User: The target is a CobE/GbiG C-terminal domain-containing protein from Alphaproteobacteria.

Target sequence: MIAGIGFKSTVTITSFNELFESYIKRYSAFTVATSKEKAINAVFLKFVSTNHLKLVQIEEDAIYNIITPTVSHLSKKFKNVGSFCEAAALAAGGSASKIICERKISSDRLATIAIAETDGD

Starting nanobody, numbered sequentially: QVQLVESGGGLVQVGGSLRLSCVVSGSISSIYWIGWYRQAPGKRREMVADISSNGRIDYAGSVKGRFTISRDNAKKTSYLQMNNVKPEDTGVYYCRLQNSSLYWGQGTQVTVSS

Predicted complex (target, then binder):
Amino acid sequence: MIAGIGFKSTVTITSFNELFESYIKRYSAFTVATSKEKAINAVFLKFVSTNHLKLVQIEEDAIYNIITPTVSHLSKKFKNVGSFCEAAALAAGGSASKIICERKISSDRLATIAIAETDGD
Amino acid sequence: QVQLVESGGGLVQVGGSLRLSCVVSGSISSIYWIGWYRQAPGKRREMVADISSNGRIDYAGSVKGRFTISRDNAKKTSYLQMNNVKPEDTGVYYCRLQNSSLYWGQGTQVTVSS
Repeated sequence: MIAGIGFKSTVTITSFNELFESYIKRYSAFTVATSKEKAINAVFLKFVSTNHLKLVQIEEDAIYNIITPTVSHLSKKFKNVGSFCEAAALAAGGSASKIICERKISSDRLATIAIAETDGD
Repeated sequence: QVQLVESGGGLVQVGGSLRLSCVVSGSISSIYWIGWYRQAPGKRREMVADISSNGRIDYAGSVKGRFTISRDNAKKTSYLQMNNVKPEDTGVYYCRLQNSSLYWGQGTQVTVSS
């Protein structure tokens, strides 16, 4: 199980903790994926280390042209991809992976998550 | 500085075995995850096996039952035992280390021949 994670620069630890409790724990998705650009964010890195999550950094070109089940207007506008968190989960999971939890958003709307099932789950 | 040095790669016949080693050197306080990723020509780098400090182990489906990962914390070393190798196991194998940062080795070539 891989959790693809997207977020705004204003994200908080509360945003990530909500997604952890609601989705990561439920699906046992203790591998989290995001872009290399997002993976330098201090709040995100603190969240990852505190929870002992496995981090996968995705190259921008790895998520280009990935077909996603849902579409985020911001992802479509800036990344030319349907849903960033779904694309990140699928890119990390490889060609045999599939989305089993479509894009969800934190209550404060600062972070998003999707869950992909991979081979060897 | 943290360095990861892979060894044990080479030519191996189909059905054979090979053992890869990754030695971590430099100043590092902890190793949360250490594992192996591989890249075949024209393909993206993919996870092969990964092991956490608390003993959780992840395998790619294509290697499960054939490959075994282990770690020796005292030696700061990870091992990948590759058994019953197949042509699709051919590629460059990279050691990956995660703590609060990510580190990669230079890679070691594994070539499976018939």

Every structure and binding outcome here is a computed prediction, not a measurement.

The first trial changes the nanobody's R to F at position 56 and Q to D at position 98. R56 rests against target F30, while Q98 packs on target K54 and L55 and hydrogen-bonds to the L53 and L55 backbone. What happens?

Reply: Predicted binding is weaker than for the starting design, with no reliable pose. Aspartate is shorter and lacks a side-chain hydrogen-bond donor, which may matter, but either substitution could be responsible.

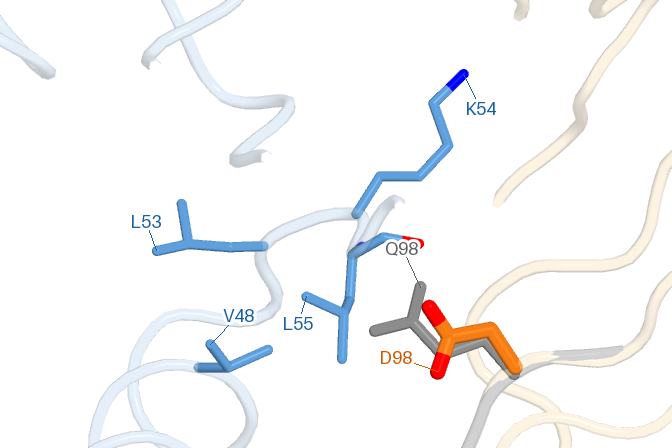
Q to D at position 98 near target L53, K54 and L55, with the old side chain gray, the new one orange and the target blue. Only one of the repeated predictions is pictured each time, with dashes for its possible hydrogen bonds; the text follows the consensus of the predictions, so the two can differ.

User: What about W to R at position 33 with L to F at position 102? W33 lies against target K54, and L102 against target L55 and Q57.

Reply: This is a poorer predicted binder than the start, and its placement is uncertain. Arginine may repel the target's lysine, or phenylalanine may be too bulky.

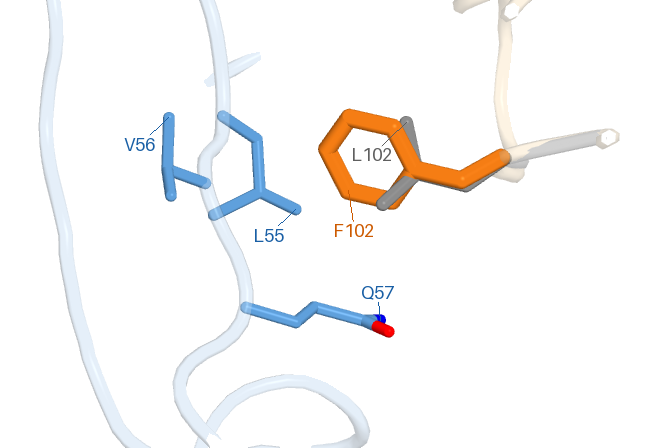
L to F at position 102, beside target L55, V56 and Q57.

User: Next come Q to I at position 98 and L to I at position 102, both at residues touching target L55.

Reply: The pair is predicted to diminish binding, so the starting design stays. No dependable pose emerges. Isoleucine's side chain cannot reproduce Q98's hydrogen bonds, a plausible but unisolated cause.

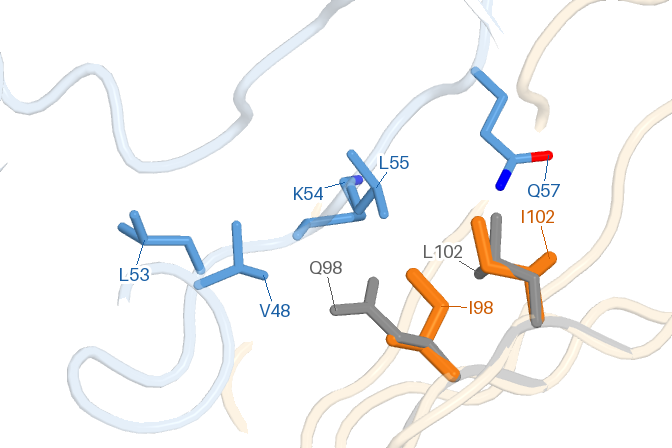
Q to I at position 98 and L to I at position 102, with target L53, K54, L55 and Q57.

User: And Y to L at position 32 with Y to L at position 59? Y32 grazes target S49, and Y59 grazes target G120.

Reply: Predicted binding is stronger, making this the best design so far. L32 packs against target S49 and H52, while L59 has no lasting contact. Nanobody W33 gains a hydrogen bond to the backbone of target H52, and nanobody N54 settles against that histidine. The smaller residue at 32 may allow a closer approach, though the credit belongs to the pair.

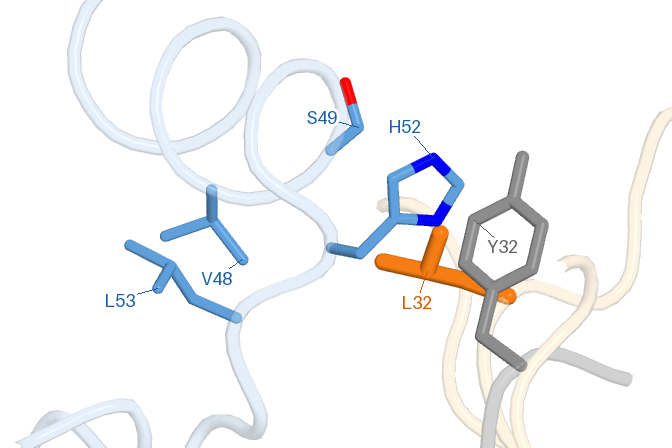
Y to L at position 32, near target V48, S49 and H52.

User: From there, how do D to S at position 50 and R to S at position 56 fare? D50 forms a salt bridge with target K54; R56 touches target F30 and hydrogen-bonds to the H52 backbone.

Reply: Predicted binding is much weaker, and the complex cannot be modelled with confidence. Serines probably offer neither the charge nor the reach those contacts need.

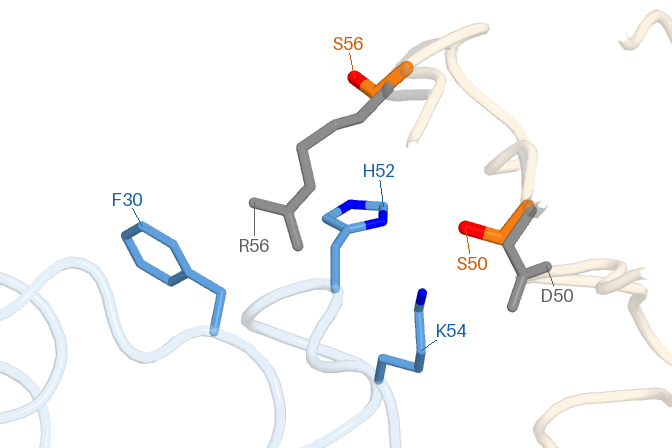
D to S at position 50 and R to S at position 56, with target F30, H52 and K54.

User: Consider S to D at position 53 and N to G at position 99. S53 hydrogen-bonds to target H52, and N99 has no consistent contact.

Reply: This is a better predicted binder, and both substitutions carry forward. D53 keeps the hydrogen bond, and G99 makes no steady contact either. A carboxylate may suit the histidine better, but the contacts do not explain the gain.

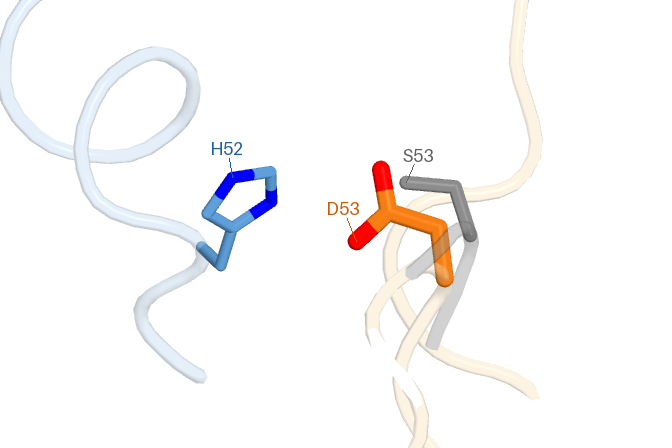
S to D at position 53, beside target H52.

User: What follows from L to F at position 32 and D to P at position 50? L32 sits against target S49 and H52, and D50 pairs with target K54.

Reply: They are predicted to diminish binding sharply, leaving no trustworthy pose. Proline removes the charge and could distort the nanobody's strand, while phenylalanine may crowd the target.

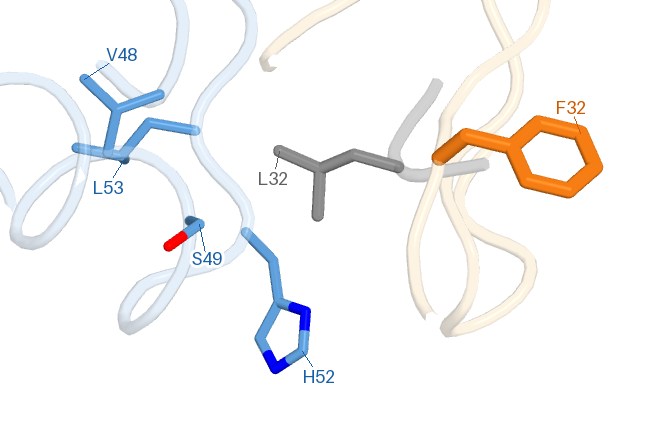
L to F at position 32, near target S49, H52 and L53.

User: Take L to Y at position 32 with W to L at position 33. L32 touches target S49 and H52; W33 packs on target L53 and K54 and bonds to the H52 backbone.

Reply: The result is a far poorer predicted binder with no settled placement. Leucine lacks tryptophan's broad ring and hydrogen-bond donor, and restoring tyrosine may undo the closer fit at 32.

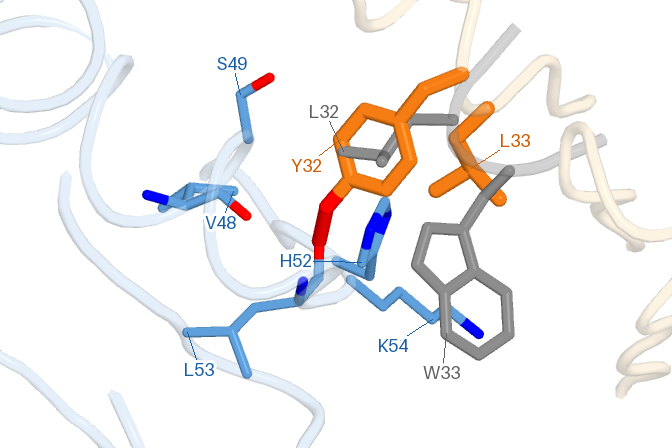
L to Y at position 32 and W to L at position 33, with target S49, H52, L53 and K54.

User: And W to Q at position 33 with L to N at position 102? W33 contacts target H52 through K54, and L102 leans on target Q57.

Reply: Predicted binding is much weaker, with the pose unresolved. Both substitutions trade hydrophobic surface for an amide, probably at a cost in packing.

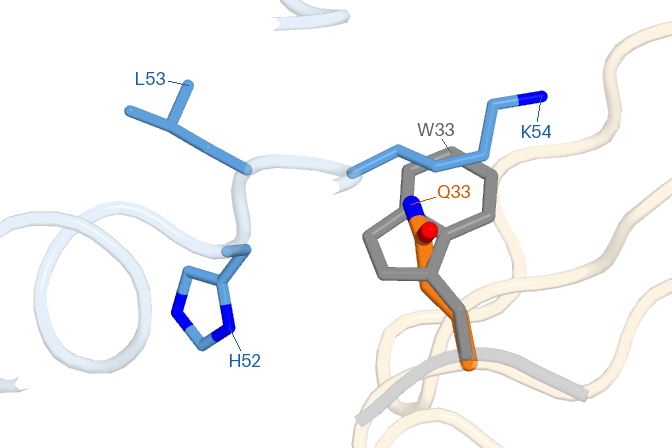
W to Q at position 33, near target H52, L53 and K54.

User: What does D to E at position 50 do alone? D50 packs against target K54 and forms a salt bridge with it.

Reply: It is predicted to boost binding, and this becomes the best design so far. E50 keeps the same contacts, so its extra methylene may simply let the charge meet the lysine more comfortably.

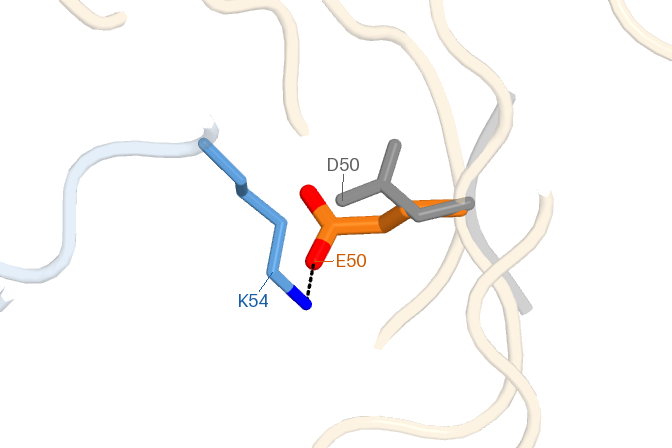
D to E at position 50, beside target K54.

User: On that design, what about R to F at position 56 and L to N at position 102? R56 contacts target F30 and the H52 backbone, and L102 contacts target Q57.

Reply: This is a much poorer predicted binder, lacking a credible pose. Phenylalanine cannot supply arginine's hydrogen bond, though the polar residue at 102 may also contribute.

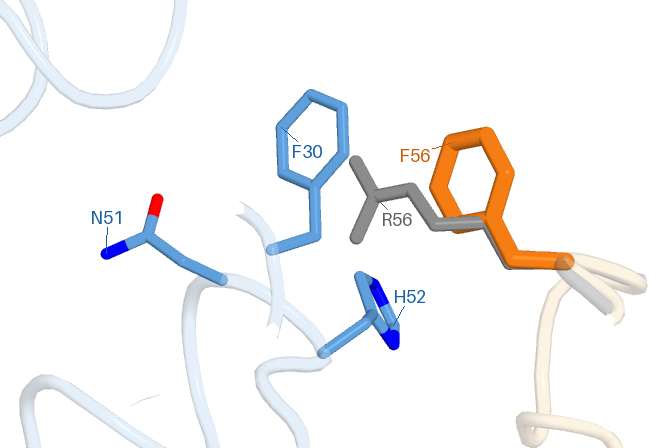
R to F at position 56, near target F30, N51 and H52.

User: How about just L to I at position 102, where L102 packs on target Q57?

Reply: Predicted binding is essentially unchanged, and L102 stays. I102 only brushes target L55 and Q57, so snug packing here seems dispensable. That points toward position 98 as the problem in the third trial.

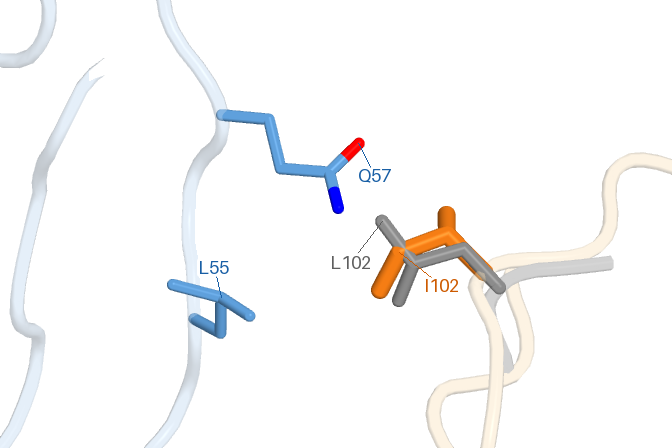
L to I at position 102, beside target L55 and Q57.

User: And R to V at position 56 alone? R56 lies against target F30 and bonds to the H52 backbone.

Reply: Predicted binding is far weaker. V56 makes no stable contact, and hydrogen bonds from nanobody W33 to the target L53 backbone and from nanobody K64 to the target G120 backbone disappear. Arginine's long, hydrogen-bonding side chain apparently steadies the wider interface.

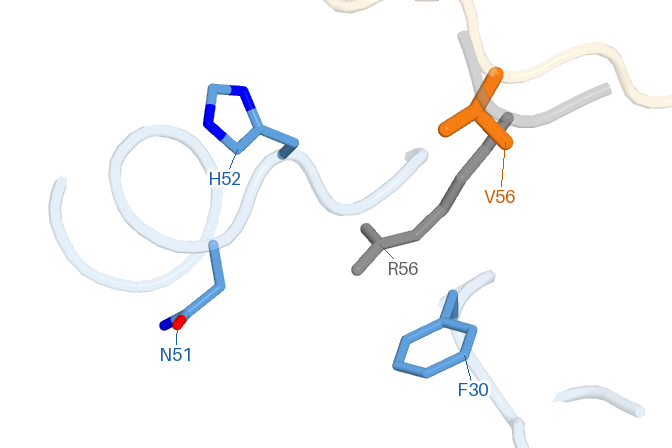
R to V at position 56, with target F30, N51 and H52.

User: Next are D to Y at position 53 and R to S at position 96. D53 hydrogen-bonds to target H52, and R96 to the target L55 backbone.

Reply: Together they are predicted to diminish binding greatly, and no convincing pose appears. Serine is probably too short to reach the backbone, and tyrosine may crowd the histidine.

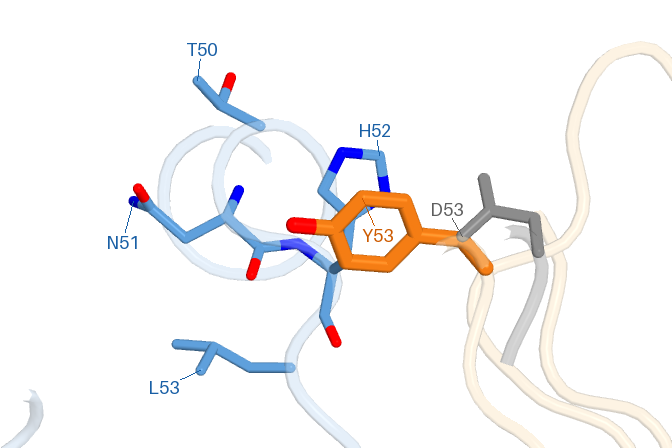
D to Y at position 53, near target N51, H52 and L53.

User: What about L to E at position 32 with N to G at position 54? L32 packs on target V48, S49 and H52, and nanobody N54 on target H52.

Reply: This makes a far poorer predicted binder whose position is uncertain. Glutamate may bury a charge against the target's helix, while glycine removes a side chain supporting H52.

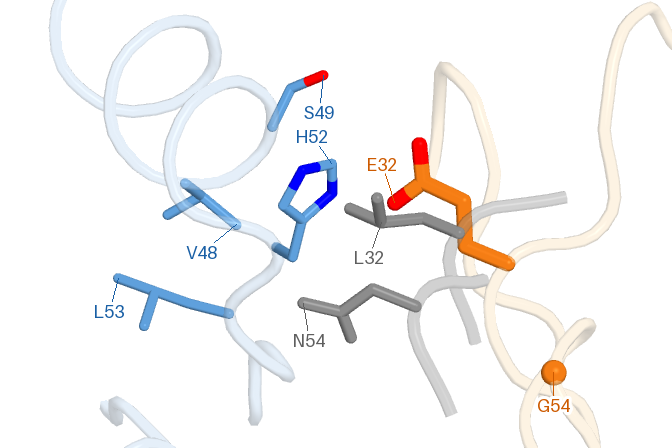
L to E at position 32, near target V48, S49 and H52.

User: And D to K at position 58? D58 forms a salt bridge with target K54.

Reply: Predicted binding is much weaker from this substitution alone, with no reliable pose. Reversing the charge probably turns attraction to the target's lysine into repulsion.

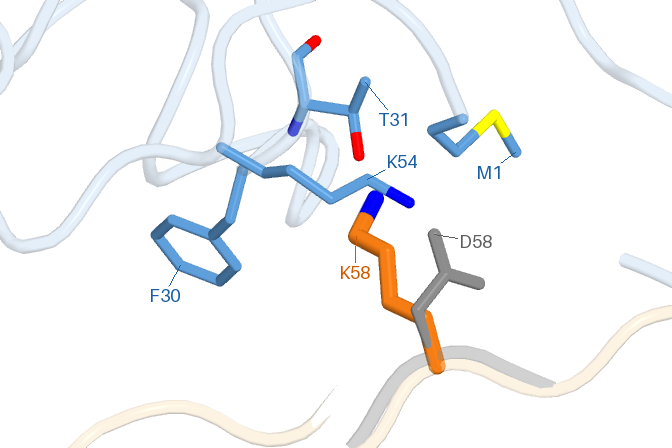
D to K at position 58, with target F30, T31 and K54.

User: How do R to M at position 96 and L to I at position 102 fare? R96 bonds to the target L55 backbone, and L102 touches target Q57.

Reply: They are predicted to diminish binding severely. I102 still packs on target Q57, but M96 holds no steady contact. Nanobody R56 loses target F30 and H52, and W33 loses its bond to the target L53 backbone. Since I102 alone is neutral, the likely cause is methionine's inability to replace arginine's hydrogen bond.

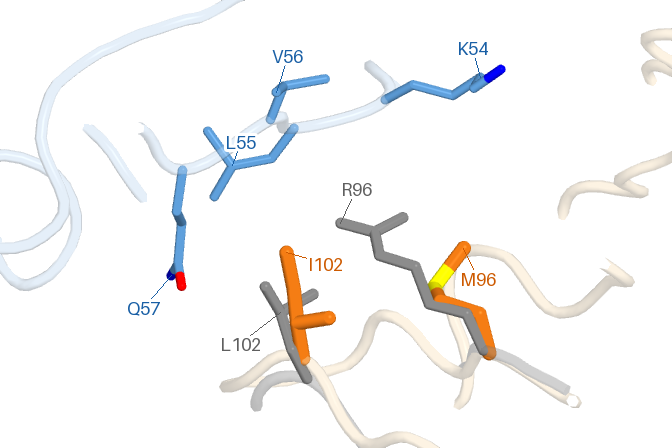
R to M at position 96 and L to I at position 102, with target K54, L55 and Q57.

User: Which design is best overall, and what does this target want?

Reply: The best is the design from the tenth trial, carrying L32, E50, D53, L59 and G99. It is a far better predicted binder than the start, with a confidently modelled interface.

Final sequence: QVQLVESGGGLVQVGGSLRLSCVVSGSISSILWIGWYRQAPGKRREMVAEISDNGRIDLAGSVKGRFTISRDNAKKTSYLQMNNVKPEDTGVYYCRLQGSSLYWGQGTQVTVSS

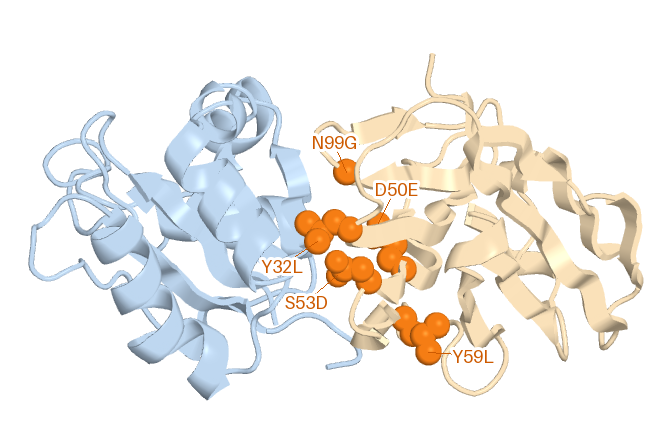
The final complex, with the target pale blue, the nanobody pale orange and side chains differing from the start as orange spheres.

The predictions favor a binder built around target H52 through L55. Target K54 is best met by acidic residues at nanobody positions 50 and 58, preferably glutamate at 50. The target's exposed backbone favors hydrogen-bonding side chains from nanobody W33, R56, R96 and Q98, with W33, R56 and Q98 also packing against the target. Around target H52, the favored set is nanobody L32, D53 and N54, though their individual contributions are not isolated. Position 102 accepts leucine or isoleucine.

The predictions most clearly disfavor a positive charge at 58 and replacing the arginines at 56 or 96 with nonpolar residues. On evidence from paired substitutions only, they also discourage replacing W33 or Q98, removing the acid at 50, or putting an aromatic or acidic residue at 32.